# Side-chain changes in a minibinder against a Chloroflexota response regulator

A methionine, with its flexible, sulfur-containing side chain, sits among leucines and charged residues on a mostly helical face of the target, a response regulator transcription factor from Chloroflexota. The binder is a minibinder of 67 residues in three helices. All structures and binding outcomes here are computed predictions, not laboratory measurements.

Target sequence: MLRILLADDHALVRRGLEMVLRLEPDFELVGSVANGADAIRLARECRPDLAVLDLKMPRVDGIAATREIKRISPQTRIILLTGIDAGSEIAHAVEAGADGYVLKEVEPQELIHAIRTIAAGEAYLQPAVTKQLLTQLRGAGAPHPAPPHTAAAPPPPLTPREMEILQLMATSATNREIAEQLVISEETVRKHTKNILAKLDQPNRTQAVLYALRQGLIQLT

Starting binder: SEEKELRFLKKKLKRYEASDDPYFKELAELARDAIKYFKEKGENLDDNPVEYSEAFLKEFDERKKKQ

Folding the sequences together gives this model.
Amino acid sequence: MLRILLADDHALVRRGLEMVLRLEPDFELVGSVANGADAIRLARECRPDLAVLDLKMPRVDGIAATREIKRISPQTRIILLTGIDAGSEIAHAVEAGADGYVLKEVEPQELIHAIRTIAAGEAYLQPAVTKQLLTQLRGAGAPHPAPPHTAAAPPPPLTPREMEILQLMATSATNREIAEQLVISEETVRKHTKNILAKLDQPNRTQAVLYALRQGLIQLT
Amino acid sequence: SEEKELRFLKKKLKRYEASDDPYFKELAELARDAIKYFKEKGENLDDNPVEYSEAFLKEFDERKKKQ
């Protein structure tokens, strides 16, 4: 049973998302709220497995809610819903460290797929959203990534196998798909992923892929 | 604006009605009923869109309970 929290201030959008989520027998909607403050409160009380948050909400937006929920419930994975016209706010959304970014206009089945992928600890990256994120991260005024804590020593380089795995993550390939393509076990993929996250100093696979794309370590295909 | 919201809902309805998928059946009902409601309230929708959406949802839920 996957326990899900939903937050979106648009009542009709929120109702449509509730209806989609309730059609899945293994999903439990533990809360459905209209703002970020209520999302934070329920995340503290319910400790959900996953939160689906609208990027734009009044007062406490999806970015602020992501930061606080990650602090108070670190096991809660977060999907931010963004509009095609998110503008410069999407660069700040990347800094918040969400586990996935999905267009609000996505088809219901694609949202369900995104939820399952992120809940499994895998990267979910829609090409259109990824291009929008990279455009804003590389433009003037984008937040600049902080140097590593021990900036005097560069991080270890990725091995050739780690680089192959990272490139496949950027295609939204699952652990199974990566393992099949590279002819290795899923456990080996998970081990390499852990090493990649540690070497890049990134909190999750989605953030590691976005960082690598921004730094030019990998390319969108 | 009222015209923008109706365009959004009509686009969604067209997509939902084109599919046999059960996810779209319920979403199509929601969108169809919302369009009807907002057309009936049309002249005032831009003034209080949140209040109209909440009122619509209350009526929609009551109709679903009777089914």
């Amino acid at each position: 049973m996957l326990r899900i929290l939903l937050a979106d201030d648009h009542a009709l959008v929120r109702r449509g998302l509730e209806m989609v989520l309730r059609l899945e027998p293994d999903f439990e909607l533990v809360g459905s709220v209209a703002n970020g403050a209520d999302a934070i409160r329920l995340a503290r009380e319910c400790r959900p497995d996953l939160a689906v948050l609208d990027l734009k909400m009044p007062r406490v937006d999806g970015i602020a809610a992501t930061r606080e929920i990650k602090r108070i419930s670190p096991q809660t994975r977060i999907i931010l819903l963004t509009g095609i016209d998110a503008g410069s706010e999407i660069a700040h959304a990347v800094e918040a460290g969400a586990d996935g970014y999905v267009l609000k206009e996505v088809e219901p089945q694609e949202l369900i797929h995104a939820i399952r992928t992120i809940a499994a600890g895998e990267a979910y990256l829609q090409p259109a959203v990824t291009k929008q994120l990279l455009t804003q991260l590389r433009g003037a005024g984008a937040p600049h990534p902080a140097p590593p804590h021990t900036a005097a020593a560069p991080p270890p380089p990725l091995t050739p196998r780690e680089m192959e795995i990272l490139q496949l993550m950027a295609t939204s390939a699952t652990n199974r798909e990566i393992a099949e393509q590279l002819v290795i076990s899923e456990e080996t993929v998970r081990k390499h992923t852990k090493n990649i996250l540690a070497k890049l100093d990134q909190p999750n696979r989605t953030q590691a892929v976005l960082y690598a794309l921004r730094q030019g370590l990998i390319q969108l295909t | 604006s009222e015209e923008k919201e109706l365009r959004f809902l009509k686009k969604k309805l067209k997509r939902y009605e084109a599919s046999d998928d059960p996810y779209f059946k319920e979403l199509a009902e929601l969108a169809r009923d919302a369009i009807k409601y907002f057309k009936e309230k049309g002249e005032n929708l831009d003034d209080n869109p949140v209040e109209y959406s909440e009122a619509f949802l209350k009526e929609f839920d009551e109709r679903k309970k009777k089914q």

Each step alters the incumbent, the best design so far, and is compared with it.

## F24->D

What happens when F24 in binder helix 2 becomes aspartate?

Computed binding stays about level, and the change is not kept. The ring rests against target P108, whereas aspartate puts a negative charge near target E107. Both differences look unfavorable, so the contacts do not explain the tolerance.

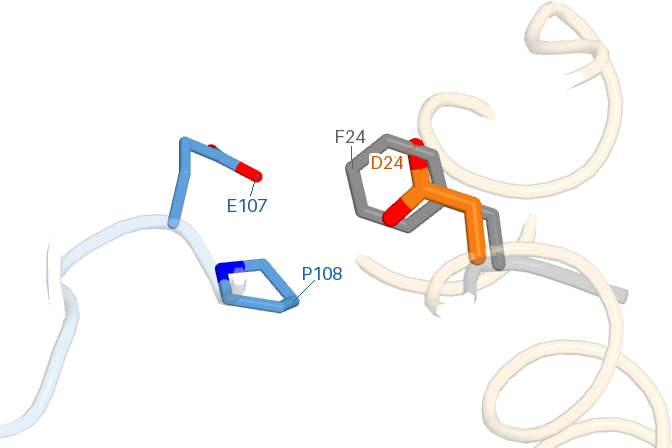
F24->D beside target E107 and P108, with the old side chain gray, the new one orange and target residues blue. Each close-up shows one of several predicted models, with close polar atoms joined by dashes; the text counts only contacts that most of the models share.

## D61->Y

How does the design fare with D61->Y in binder helix 3?

The modelled interaction gets weaker, so D61 stays. Aspartate forms a salt bridge with target R15, which neutral tyrosine cannot replace. That loss is a plausible cause, though the variant cannot be placed reliably on the target.

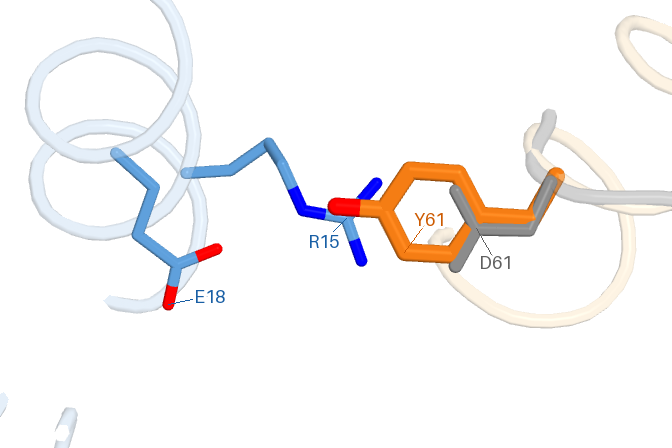
D61->Y laid onto the incumbent's pose, near target R15 and E18.

## S53->V

What does S53->V do in binder helix 3?

It lowers predicted affinity and is set aside. Serine only grazes target A11 and L12, and the variant's placement is uncertain. Branched valine may fit this spot less easily than a small serine.

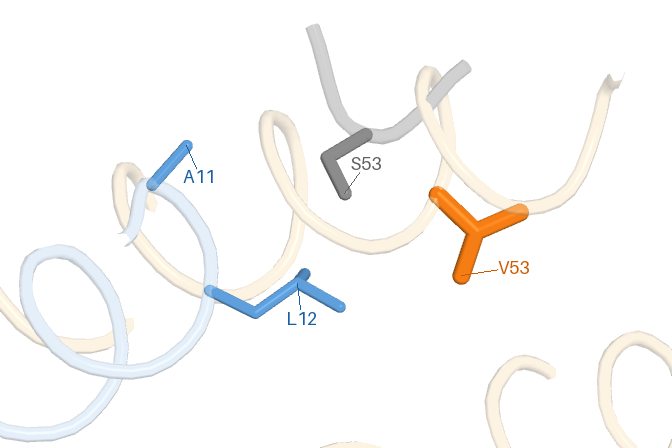
S53->V overlaid on the incumbent's pose, beside target A11 and L12.

## E5->T and D61->Q

What follows from pairing E5->T in binder helix 1 with D61->Q?

Computed binding goes down, and neither change is kept. In the incumbent, E5 brushes target H10 and D61 pairs with target R15; the variant has no dependable pose. Glutamine, like tyrosine, removes the charge at 61, but its effect cannot be separated from the threonine's.

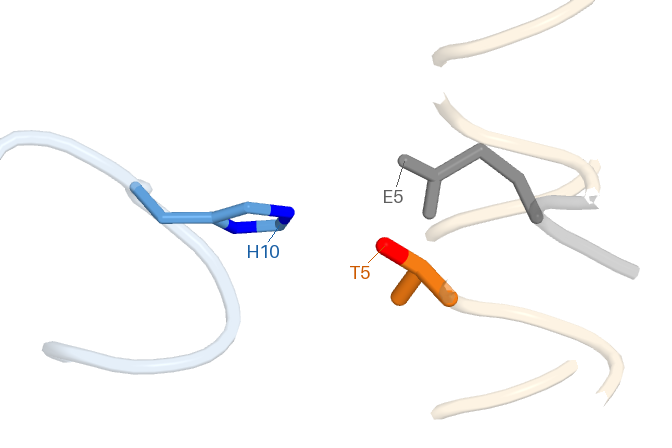
E5->T laid onto the incumbent's pose, near target H10.

## E26->V

How does E26->V in binder helix 2 compare?

Predicted affinity is much higher, and this variant becomes the incumbent. Glutamate lies against target M19, while valine touches both M19 and L23. Binder F60 also gains contact with target M19. A nonpolar side chain probably suits this greasy patch because it avoids the cost of drawing a charge out of water.

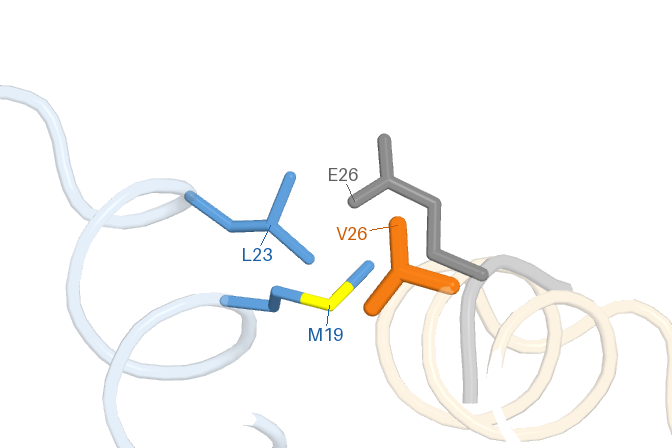
E26->V with target M19 and L23.

## L27->F and F60->Y

What comes of L27->F in binder helix 2 together with F60->Y in helix 3?

The modelled interaction gets much weaker, and both are dropped. L27 meets target G16, V20 and P108, but phenylalanine retains only G16. F60 sits against target M19, whereas tyrosine merely skims target R15 and M19. A poorly fitting ring at 27, a polar hydroxyl at 60, or both could be responsible.

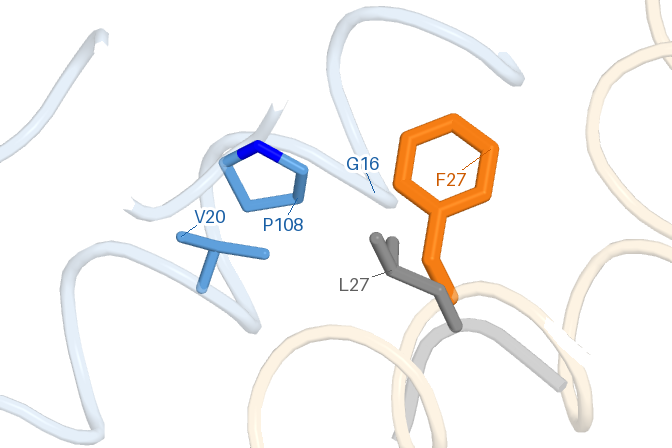
L27->F with target G16, V20 and P108.

## V50->N

What is the effect of V50->N in binder helix 3?

Computed binding goes up, and N50 joins V26 in the incumbent. Valine has no lasting target contact, but the asparagine amide hydrogen-bonds to the backbone of target D9 and A11. Binder E54 also gains contact with target A11 and a salt bridge to target R14. The new hydrogen bonds plausibly anchor this end of the helix.

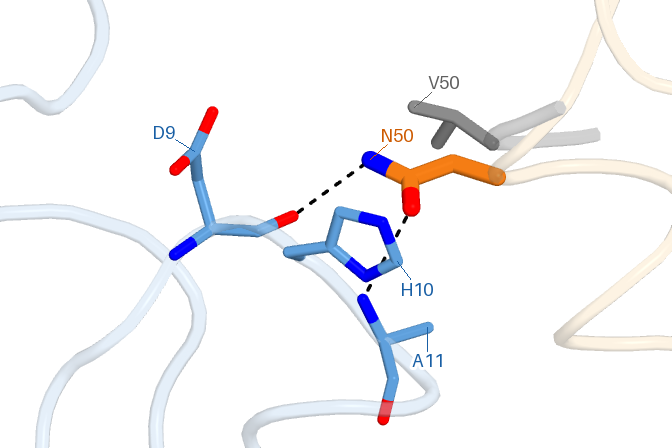
V50->N with target D9, H10 and A11.

## F38->L

What happens with F38->L in binder helix 2?

Predicted affinity is lower, so F38 remains. The ring reaches target L12, and the smaller leucine apparently falls short. Binder L30 gains contact with that target residue, but binder A34 loses it, and binder E54 lets go of target A11 and R14.

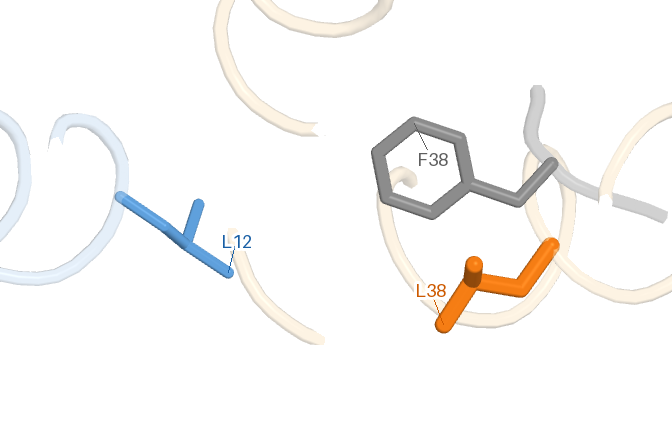
F38->L with target L12.

## L57->E

How does the design respond to L57->E in binder helix 3?

Computed binding goes down sharply, and leucine stays. L57 nestles against target A11, L12 and R15, while the variant finds no reliable placement. Despite the nearby arginine, glutamate is probably a poor substitute for this close nonpolar fit.

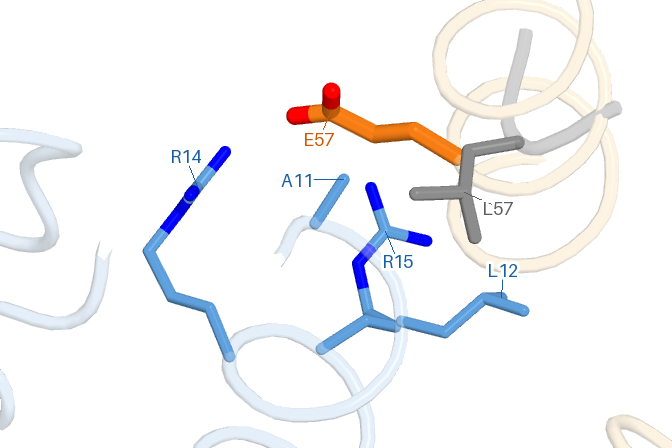
L57->E overlaid on the incumbent's pose, with target A11, L12, R14 and R15.

## Y23->F

What does Y23->F do in binder helix 2?

It makes the modelled interaction far weaker and is discarded. Tyrosine lies among target V20, L23, E24, P108, Q109 and I112, and hydrogen-bonds to E24. Phenylalanine lacks only the hydroxyl, yet the variant's pose is uncertain, which suggests that this bond helps seat the ring.

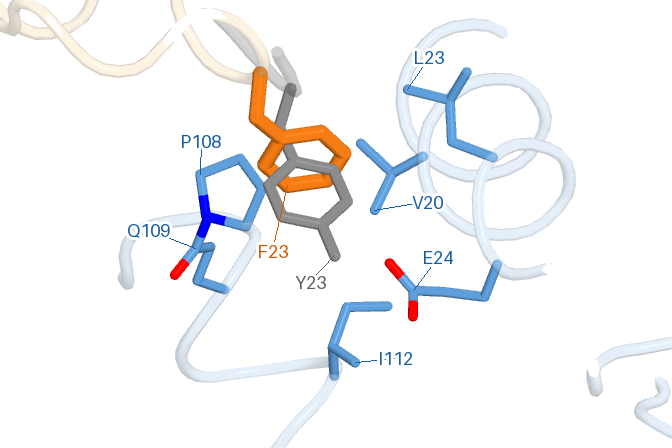
Y23->F with target V20, L23, E24, P108, Q109 and I112.

## S53->P

How does S53->P in binder helix 3 turn out?

Predicted affinity falls, so serine is retained. In this incumbent S53 rests on target L12, whereas proline only brushes target A11. Binder A34 loses target L12, and binder N50 loses its hydrogen bonds to the target backbone. Proline may distort the helix; like valine, it seems to fit less well than serine.

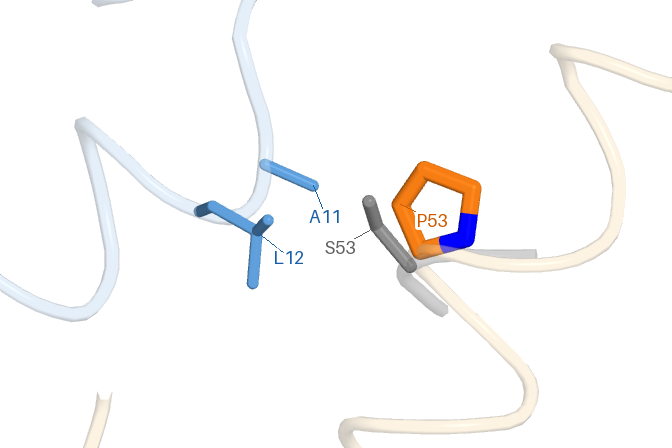
S53->P with target A11 and L12.

## K39->E

What results from the charge reversal K39->E in binder helix 2?

Computed binding is essentially unchanged, and the incumbent stands. Neither side chain holds a contact with the target, which may explain the indifference. Elsewhere, target L12 trades contact with binder F38 for binder L30.

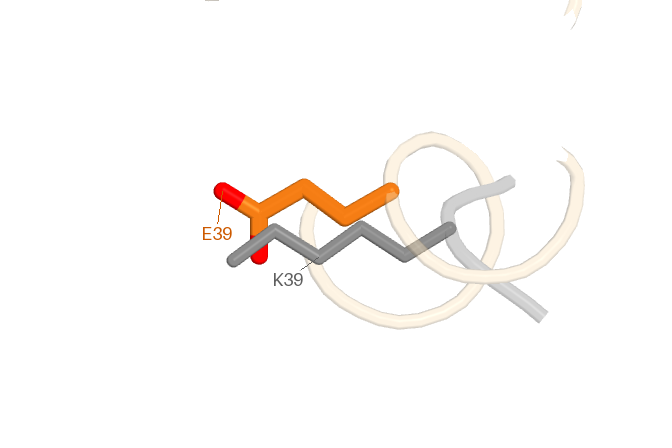
K39->E, with no target residue close enough to draw.

## L57->W

What happens when binder L57 becomes tryptophan?

Predicted affinity is far lower, and L57 is kept. Tryptophan touches the same target residues, A11, L12 and R15, but binder N50 loses its bonds to the target backbone and binder F38 loses target L12. Binder F24 and L30 gain contact with target E107 and L12, respectively. The bulky ring may shift helix 3. Taken with the glutamate result, this suggests that both size and nonpolar character matter here.

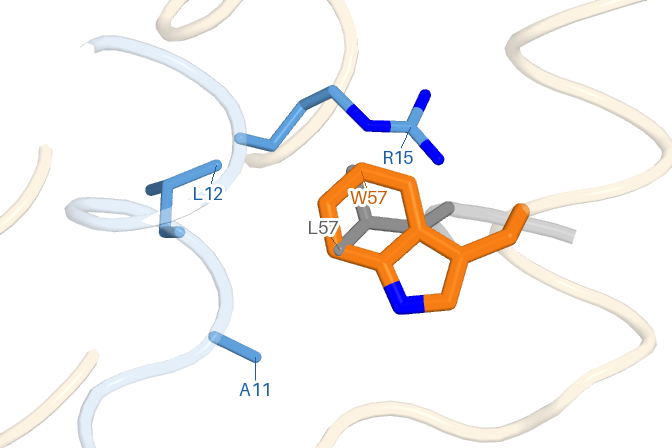
L57->W with target A11, L12 and R15.

## L9->V and Y23->V

How do L9->V in binder helix 1 and Y23->V fare together?

The modelled interaction weakens greatly, and neither is carried forward. Shortening L9 removes its contact with target L12. Valine at 23 keeps target V20, L23 and P108 but loses E24, Q109 and I112, along with the hydrogen bond. This agrees with Y23->F, although L9->V may contribute too.

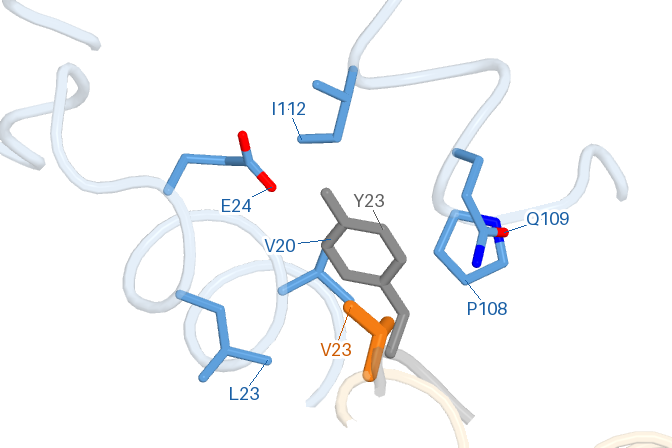
Y23->V with target V20, L23, E24, P108, Q109 and I112.

## E3->S and F8->K

What comes of E3->S in a binder loop combined with F8->K in helix 1?

Computed binding goes up, and both enter the incumbent. Neither position steadily touches the target, before or after. Binder L30 gains target L12, while binder E54 loses target A11 and R14, and binder F60 loses target M19. These shifts do not explain the gain, and neither change can be credited alone.

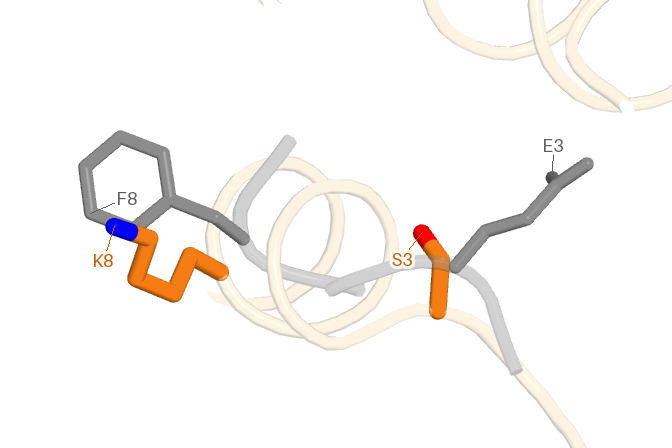
E3->S and F8->K, with no target residue close enough to draw.

## E54->V

What does E54->V do in binder helix 3?

Predicted affinity hardly moves, so E54 stays. Glutamate and valine each just graze target A11, so the nonpolar replacement apparently finds little surface to cover.

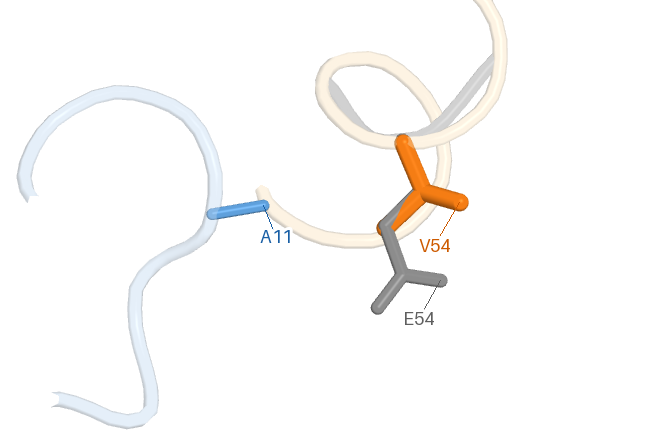
E54->V with target A11.

## The resulting design

The best design overall carries E3->S, F8->K, E26->V and V50->N, and its predicted affinity is much higher than the starting binder's.

Final binder: SESKELRKLKKKLKRYEASDDPYFKVLAELARDAIKYFKEKGENLDDNPNEYSEAFLKEFDERKKKQ

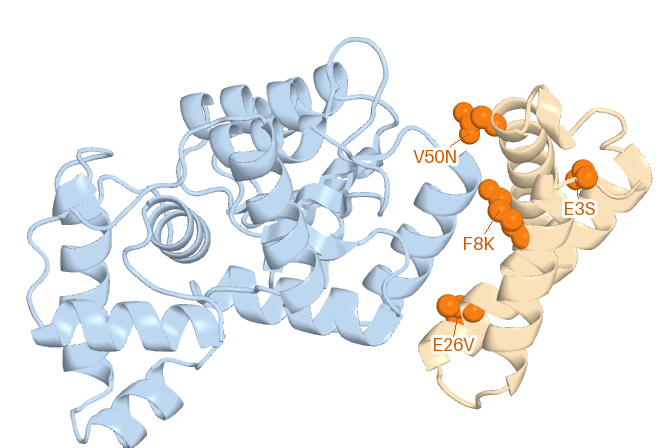
The whole final complex, with the target pale blue, the binder pale orange and side chains that differ from the start as orange spheres.

## What this target wants from a binder

The predictions favor nonpolar side chains of moderate size along the target's helical face. Binder V26 covers target M19 and L23, binder L27 meets G16 and V20, and binder L57 fits against A11, L12 and R15. Binder L9, L30, A34 and F56 also surround target L12.

Around this patch, they favor specific polar partners on the binder: tyrosine at 23 for target E24, asparagine at 50 for the backbone of target D9 and A11, and aspartate at 61 for target R15. Binder R15 and D21 pair with target E107 and Q109, respectively, though no step tests them.

The predictions disfavor removing the hydroxyl at binder position 23, putting an acid or a bulky ring at 57, replacing the aspartate at 61, shrinking F38 to leucine, and placing valine or proline at 53. They also disfavor L27->F with F60->Y, tested only as a pair.